# Point mutations in a nanobody designed against an endosialidase

The starting design was a 117-residue nanobody that sat against β-strands and adjoining loops of an endosialidase from Cellulosilyticum, or possibly one domain of that protein. All structures and binding effects described here were computed, not measured.

Target sequence: MAVVNEIIRVEENGALSFGNYELQEKTKVVDFEVEGRFYKAKTFYEVTKLKRDGALVYESLPGTAVHQFKVTDNGVSFEVEGNGSSQITMELEPATDYKLIISDVTVGNIRSTVSGKLSFSVDCAKEAQTVEIKKVK

Starting nanobody: QVQLQESGGGLVQAGGSLRLSCKASGIIVSSYAMTWYRQAPGKERELVALIDREGTIKTVDSVKGRFTISRDNVQNTVYLEMNNLKPEDTAVYYCNAGRPLLYRQYWGQGTQVTVSS

Co-folded model of the target and the binder:
């Protein structure tokens, strides 16, 4: 995997890729339109943050690069890389249980807040990781 | 149950004005990105205007300066003020509510706007 040099792009299958944690200074793309929705991406070594229509999609501290970010009716999946461990925050369905799977290993269940926030860590020190977040029925 | 109800469409002469309303129940409009779309016969649905959760407005170039989206949080209603209407604005107009990582979006039934030359 590699950093996203154009900061954000749409892949041929419709998934999003974004982030360049190798940048030394904050770089932004604003008003990136996909299917009538407007994204803002901000990225460098300290943070990668994606918003859609003014609401949080993804934030990592420190910065990461994200590939193949997909949303389905039961969850979210993506690939993530970075220089080490990153704390990831997303806004999902409020007060809802999710199963977290990192590189095909079920980590456990986590519950989003009343505002929909969900936070977890991913260690990318050795290699990029896949993340799946699946709604628990 | 979530419901979006559009109203205010109709037949108007070119150069005229209309105001569309989208009244929501089951959601709070200020918690969603609220969007007006339109679909003309034989064409794909296209974005017209959006007001996001932070109140930021986006309007497509073809209607910029003529159409204004607004939100009334007390009435839980979103409006589209349409001025200087042109025959190419003829379409069914739809209200939409969405949030980024919620797969399900909410749509109204649509209201017809017809602009005669």
């Amino acid at each position: 995997m590699a950093v996203v040099n154009e900061i954000i792009r749409v892949e041929e299958n419709g998934a999003l890729s974004f982030g360049n944690y190798e940048l030394q200074e904050k770089t932004k793309v604003v008003d990136f339109e996909v299917e009538g929705r407007f994204y803002k991406a901000k990225t460098f070594y300290e943070v990668t943050k994606l918003k859609r229509d003014g609401a949080l999609v993804y934030e990592s501290l420190p910065g990461t690069a994200v590939h193949q970010f997909k949303v389905t009716d039961n969850g979210v999946s993506f690939e993530v890389e970075g220089n080490g461990s990153s704390q990831i925050t997303m806004e999902l369905e409020p007060a809802t249980d999710y199963k977290l799977i990192i590189s095909d290993v079920t980590v456990g269940n986590i519950r989003s807040t009343v505002s929909g926030k969900l936070s977890f860590s991913v260690d990318c020190a050795k290699e990029a990781q896949t993340v799946e977040i699946k709604k628990v029925k | 149950q979530v419901q979006l109800q559009e109203s205010g469409g109709g037949l108007v002469q070119a150069g005229g004005s209309l105001r569309l309303s989208c009244k929501a129940s089951g959601i709070i409009v200020s918690s969603y990105a609220m969007t007006w779309y339109r679909q003309a016969p034989g064409k794909e649905r296209e974005l017209v205007a959006l007001i996001d959760r932070e109140g930021t407005i986006k309007t497509v170039d073809s209607v910029k300066g003529r159409f204004t989206i607004s939100r009334d949080n007390v009435q839980n209603t979103v409006y589209l003020e349409m001025n200087n209407l042109k025959p190419e604005d003829t379409a069914v107009y739809y209200c939409n509510a969405g949030r980024p990582l919620l797969y399900r979006q909410y749509w109204g039934q649509g209201t017809q706007v017809t602009v005669s030359s």

Residues are numbered sequentially along each chain, not by an antibody scheme. The binder's CDR3 lay across a largely hydrophobic patch that included target V57, F69, V71, V76, M90 and L92. Its CDR2 formed salt bridges with target D31, K51 and E91, while binder T35, N96 and Q105 hydrogen-bonded to target R37. Each round compared one binder mutation with the parent sequence, the best design up to that point.

1. E54->R altered a CDR2 glutamate that formed a salt bridge with target K51 and lay against target G54. Taken on its own, the mutation was predicted to disfavor binding, and it was dropped. The variant could not be placed reliably on the target. Arginine probably turned the attraction to K51 into repulsion.

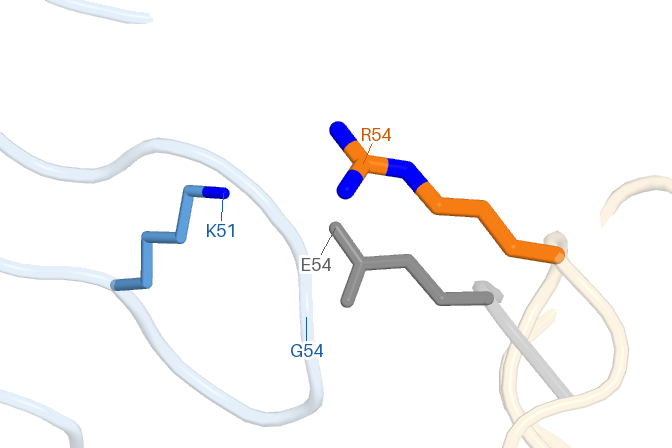
E54->R beside target K51 and G54, with the old side chain in gray, the new one in orange and target residues in blue. In every panel, a dashed line is a polar contact in that particular model; the text follows the consensus of the predictions, so the two can differ.

2. L50->D changed a CDR2 leucine that only grazed target G36, R37, F38 and D53. In this round, the binder was predicted to become less sticky toward the target, and the parent sequence stayed. No dependable binding geometry emerged. Such light contacts explain little, though a partly buried carboxylate near target D53 may have been costly.

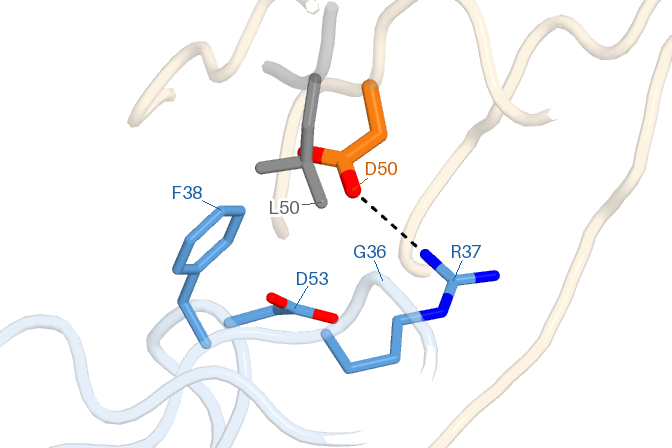
L50->D with target G36, R37, F38 and D53.

3. K58->R concerned a CDR2 lysine that paired with target D31 and rested on target F38. This mutation greatly helped predicted binding, and the variant became the parent sequence. Arginine kept both contacts. Elsewhere, binder R53 gained a backbone-to-backbone hydrogen bond with target D53, and binder N96 lost its bond to target R37. The flat guanidinium group may suit this site because it can engage a carboxylate while lying against an aromatic ring.

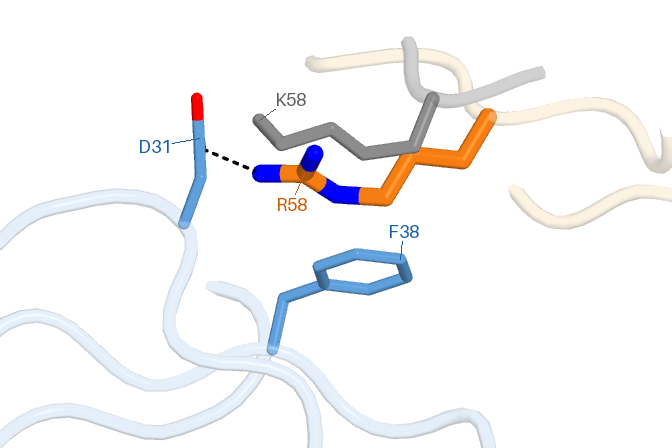
K58->R with target D31 and F38.

4. L101->I replaced the CDR3 leucine nestled among target V57, F69, V71, V76, M90, E91 and L92. By itself, it was predicted to disfavor binding strongly and was discarded. The modelled complex was too uncertain to assign contacts. Isoleucine is as large as leucine but branches nearer the backbone, which suggests that this pocket selects for shape as well as hydrophobicity.

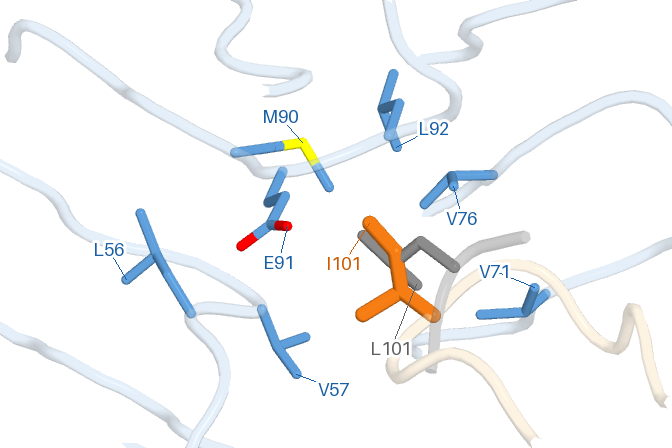
L101->I with target V57, V71, V76, M90 and L92.

5. R58->Y exchanged the CDR2 arginine that bridged to target D31 and leaned on target F38. The change rendered the binder far less sticky in the prediction, so arginine stayed. No trustworthy arrangement was found. Tyrosine could in principle stack on F38, but it lacks the positive charge that lysine and arginine both offered D31.

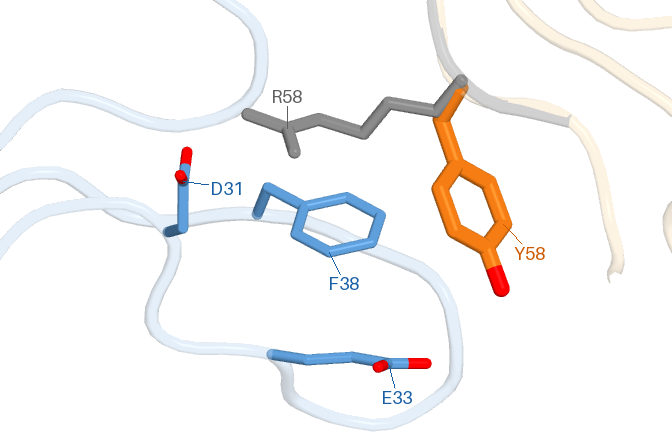
R58->Y, laid onto the earlier design's pose, with target D31, E33 and F38.

6. D52->T changed a CDR2 aspartate that sat against target D53. It badly hurt predicted binding and was not kept. The variant had no well-defined position on the target. The contacts did not explain this, since separating two like charges might have been expected to help.

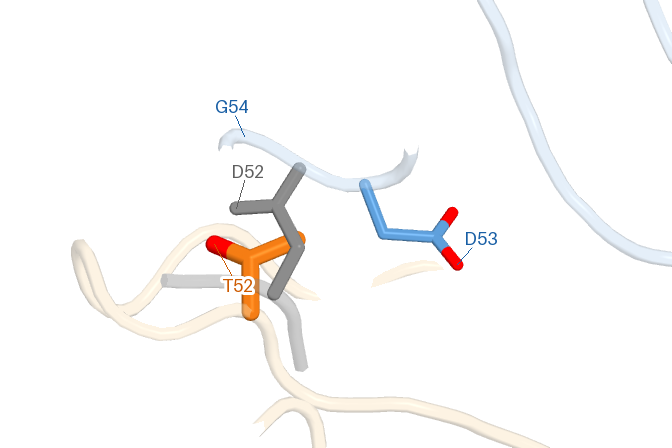
D52->T with target D53 and G54.

7. D52->H put an imidazole ring at the same CDR2 position, where aspartate touched target D53. Taken alone, it was predicted to disfavor binding strongly, leaving the parent sequence unchanged. Its placement was again uncertain. Since both a compact and a bulky replacement fared poorly, the aspartate may have supported the conformation of its own loop.

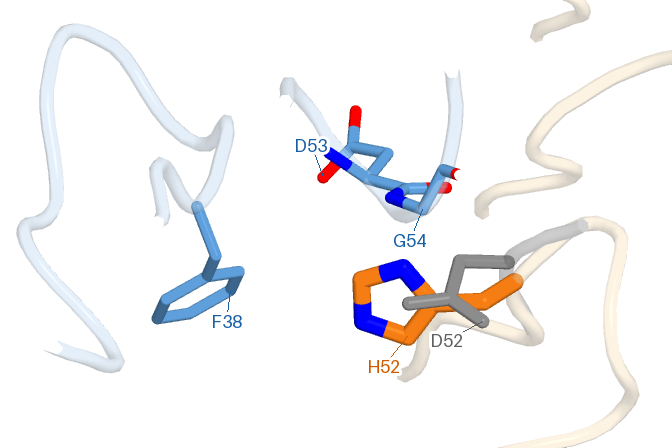
D52->H with target F38, D53 and G54.

8. D52->S substituted a small polar residue for that aspartate next to target D53. Here the binder was modelled as less sticky toward the target, and aspartate was retained. Serine preserved the contact with D53 and cost less than threonine or histidine. A small side chain apparently fitted more easily, but all three replacements lacked the carboxylate, which may have been what the loop needed.

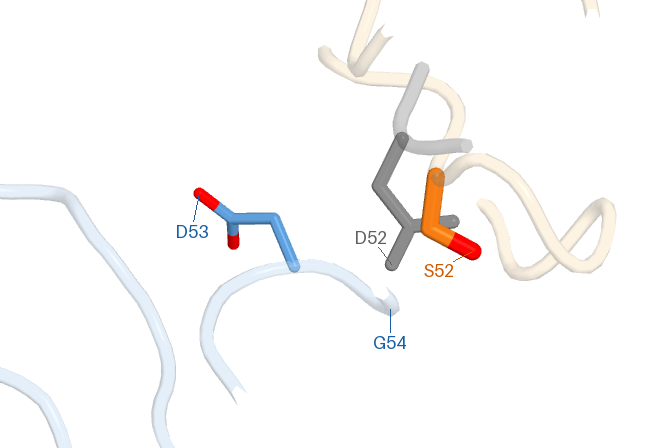
D52->S with target D53 and G54.

9. L102->I involved a CDR3 leucine lying against target L92 and E93. It helped predicted binding and was carried into the parent sequence. Isoleucine touched only E93, but binder R99 gained a hydrogen bond to the backbone of target L92, binder Y103 reached target V71, and binder N96 regained its bond to target R37. The β-branched side chain may have acted by settling the surrounding loop.

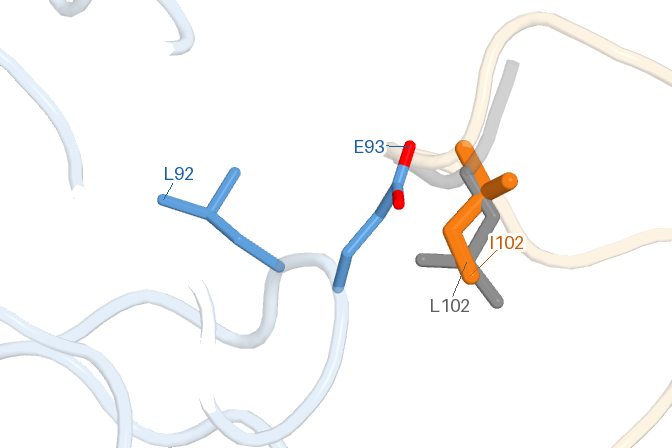
L102->I with target L92 and E93.

10. Y103->P removed a CDR3 aromatic ring that contacted target V71, T72 and D73. In isolation, it appeared binding-neutral in the prediction and was not adopted. Proline retained only the D73 contact. Binder I102 picked up target L92, while binder R99 lost its hydrogen bond to that residue's backbone. The ring's contacts seemed to be dispensable, or to have been offset by the rearrangement.

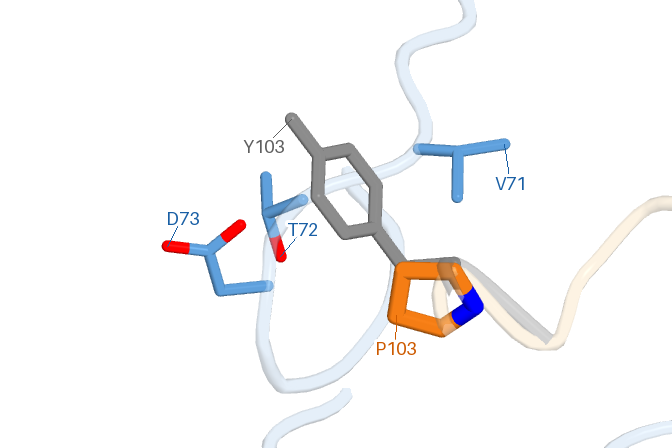
Y103->P with target V71, T72 and D73.

11. G98->A added a methyl group to a CDR3 glycine that just brushed target R52. This rendered the binder stickier in the model, and the variant became the parent sequence. Alanine made only glancing contact with target R37 and R52, and a hydrogen bond from binder Y37 to target R37 disappeared. The contacts did not account for the gain, but alanine may have stiffened the loop and lowered the cost of ordering it.

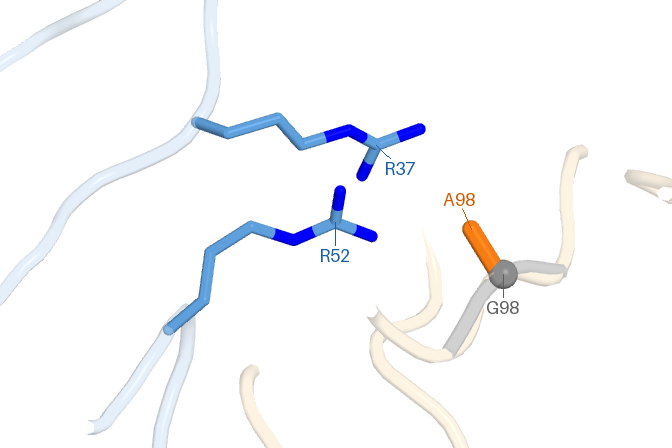
G98->A with target R37 and R52.

12. R53->D reversed the charge of a CDR2 arginine that formed a salt bridge with target E91, touched target G54 and A55, and shared a backbone hydrogen bond with target D53. The mutation severely hurt predicted binding and was set aside. Only the A55 contact survived. Binder R99 also lost its packing against target E91 and its hydrogen bond to the backbone of target S115. A short acidic side chain was probably ill suited to the negative charge around E91.

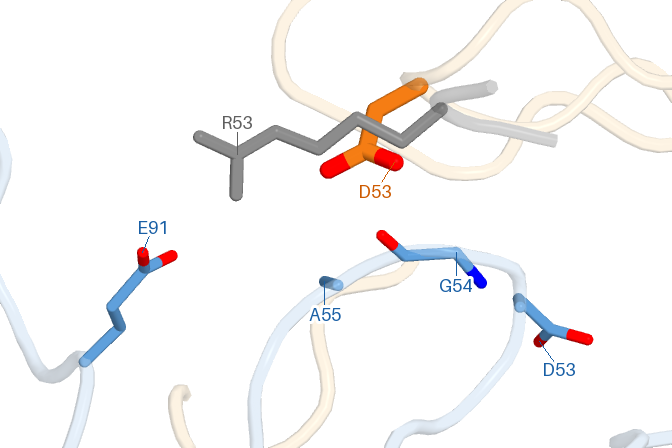
R53->D with target D53, G54, A55 and E91.

13. P100->F replaced a CDR3 proline seated against target R52, A55 and V57. On its own, it was predicted to disfavor binding strongly, and proline stayed. Phenylalanine left A55 and extended to target F69 and V71. Binder L101 traded target V57 for V71, and binder R99 lost its packing on target E91 and its bond to the L92 backbone. The ring seemed to intrude on L101's pocket, and losing proline's rigidity may have unsettled the loop.

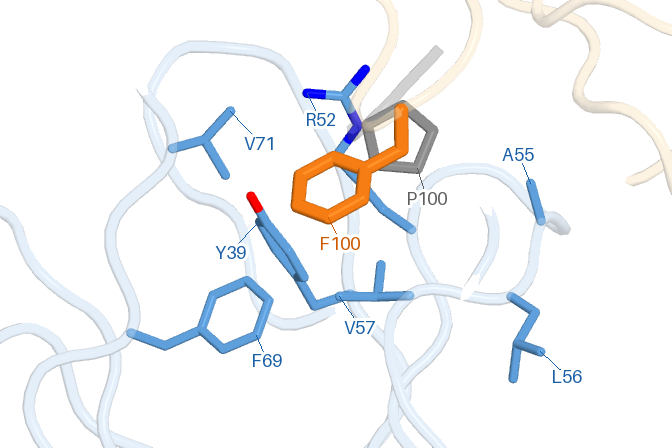
P100->F with target R52, A55, V57, F69 and V71.

14. L101->V shortened the CDR3 leucine, which by then contacted target V57, F69, V76, M90, E91 and L92. In this round, the binder was computed to be much less sticky, and the mutation was dropped. Valine reached only V57 and F69. Binder I102 gained target L92, but binder R99 and Y103 both lost contacts. Valine probably left the pocket underfilled, and it shares isoleucine's branching near the backbone.

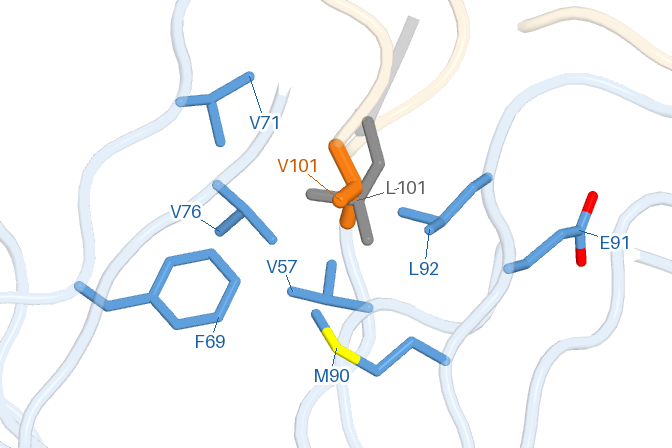
L101->V with target V57, F69, V76, M90 and L92.

15. P100->S placed a small polar residue where the CDR3 proline met target R52, A55 and V57. It markedly hurt predicted binding, so the parent sequence stood. Serine made a backbone hydrogen bond with target R52 and touched target E91, but gave up A55 and V57. Neighboring contacts shifted, and binder R99 lost the same interactions as with phenylalanine. That a large and a small residue both did this suggests that proline held the loop in shape.

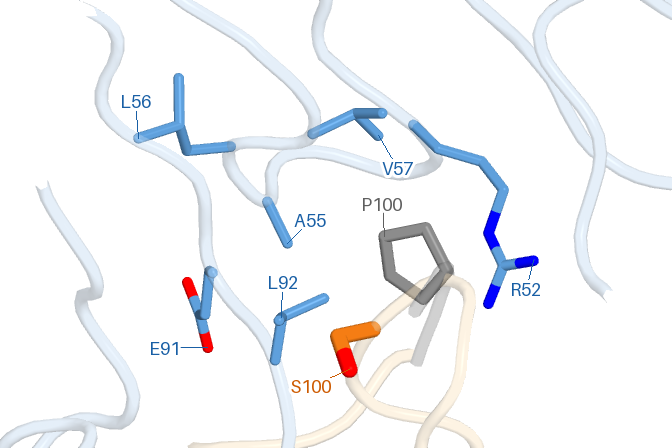
P100->S with target R52, A55, V57 and E91.

16. L101->K introduced a charge at the CDR3 position enclosed by target V57, F69, V76, M90, E91 and L92. Considered alone, it was predicted to disfavor binding strongly and was discarded. No credible binding mode was obtained. Burying an ammonium group among mostly nonpolar side chains was probably too costly, even with E91 nearby.

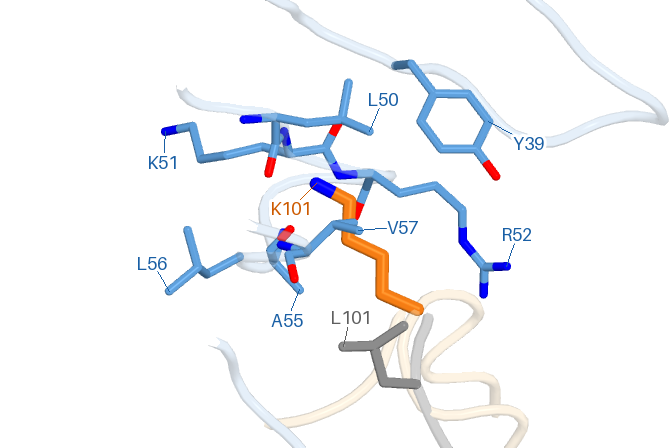
L101->K, laid onto the earlier design's pose, with target R52, A55, L56 and V57.

17. L101->F offered an aromatic ring to the pocket where leucine met target V57, F69, V76, M90, E91 and L92. The mutation rendered the binder far less sticky in the model, and leucine remained. Phenylalanine kept all those contacts and added target V71, while binder R99 shifted its packing from target E91 to P94. These contacts did not explain so large a loss. The ring may have been too bulky for a pocket that closely matched leucine's shape.

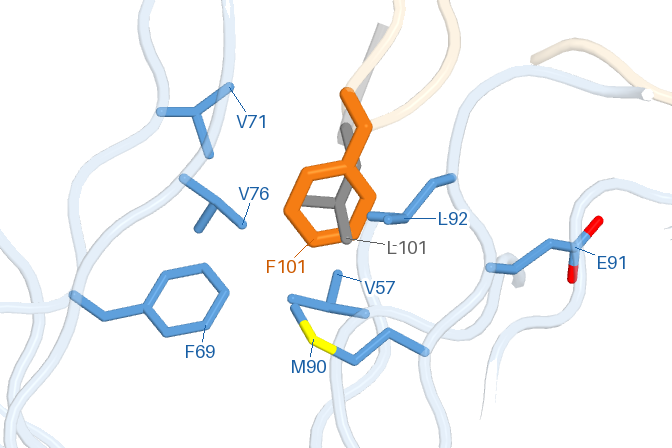
L101->F with target V57, F69, V71, V76, M90 and L92.

18. Q105->A trimmed a CDR3 glutamine that by this stage only skimmed target R37. It left predicted binding essentially unchanged and was not carried forward. Alanine made no persistent contact with the target, which suggests that this peripheral side chain had contributed little.

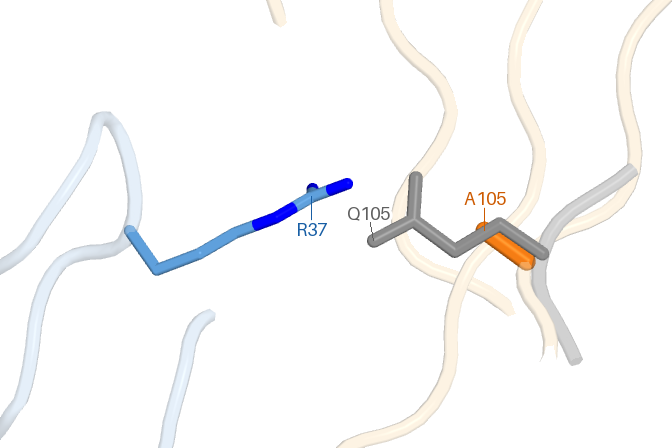
Q105->A with target R37.

The best design was the one from round 11, carrying K58->R, L102->I and G98->A. It was predicted to bind far better than the starting design, and its interface was modelled with confidence.

Final nanobody: QVQLQESGGGLVQAGGSLRLSCKASGIIVSSYAMTWYRQAPGKERELVALIDREGTIRTVDSVKGRFTISRDNVQNTVYLEMNNLKPEDTAVYYCNAARPLIYRQYWGQGTQVTVSS

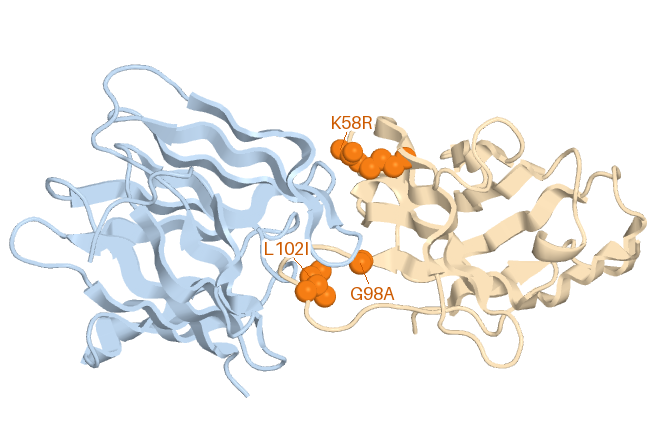
The final complex, with the target in pale blue, the binder in pale orange and the side chains that differ from the start as orange spheres.

Against this target, the predictions favored a precisely shaped hydrophobic anchor in CDR3. Binder position 101 called for leucine in the pocket lined by target V57, F69, V76, M90 and L92, and β-branched, aromatic and charged replacements were all strongly disfavored. Around it, proline at 100, alanine at 98 and isoleucine at 102 were preferred, probably because they shaped the loop. Binder positions 103 and 105 tolerated the substitutions tried.

In CDR2, the predictions favored complementary charges: arginine at binder position 58 for target D31 and F38, arginine at 53 for target E91, and glutamate at 54 for target K51. Binder R99 also bridged to target E91, and binder T35 and N96 bonded to target R37, but none of these was mutated. The changes to avoid were reversing the charge at 53 or 54, removing it at 58, replacing the aspartate at 52 and introducing one at 50. Added bulk at 100 or 101 was also disfavored, even when it reached more of the target.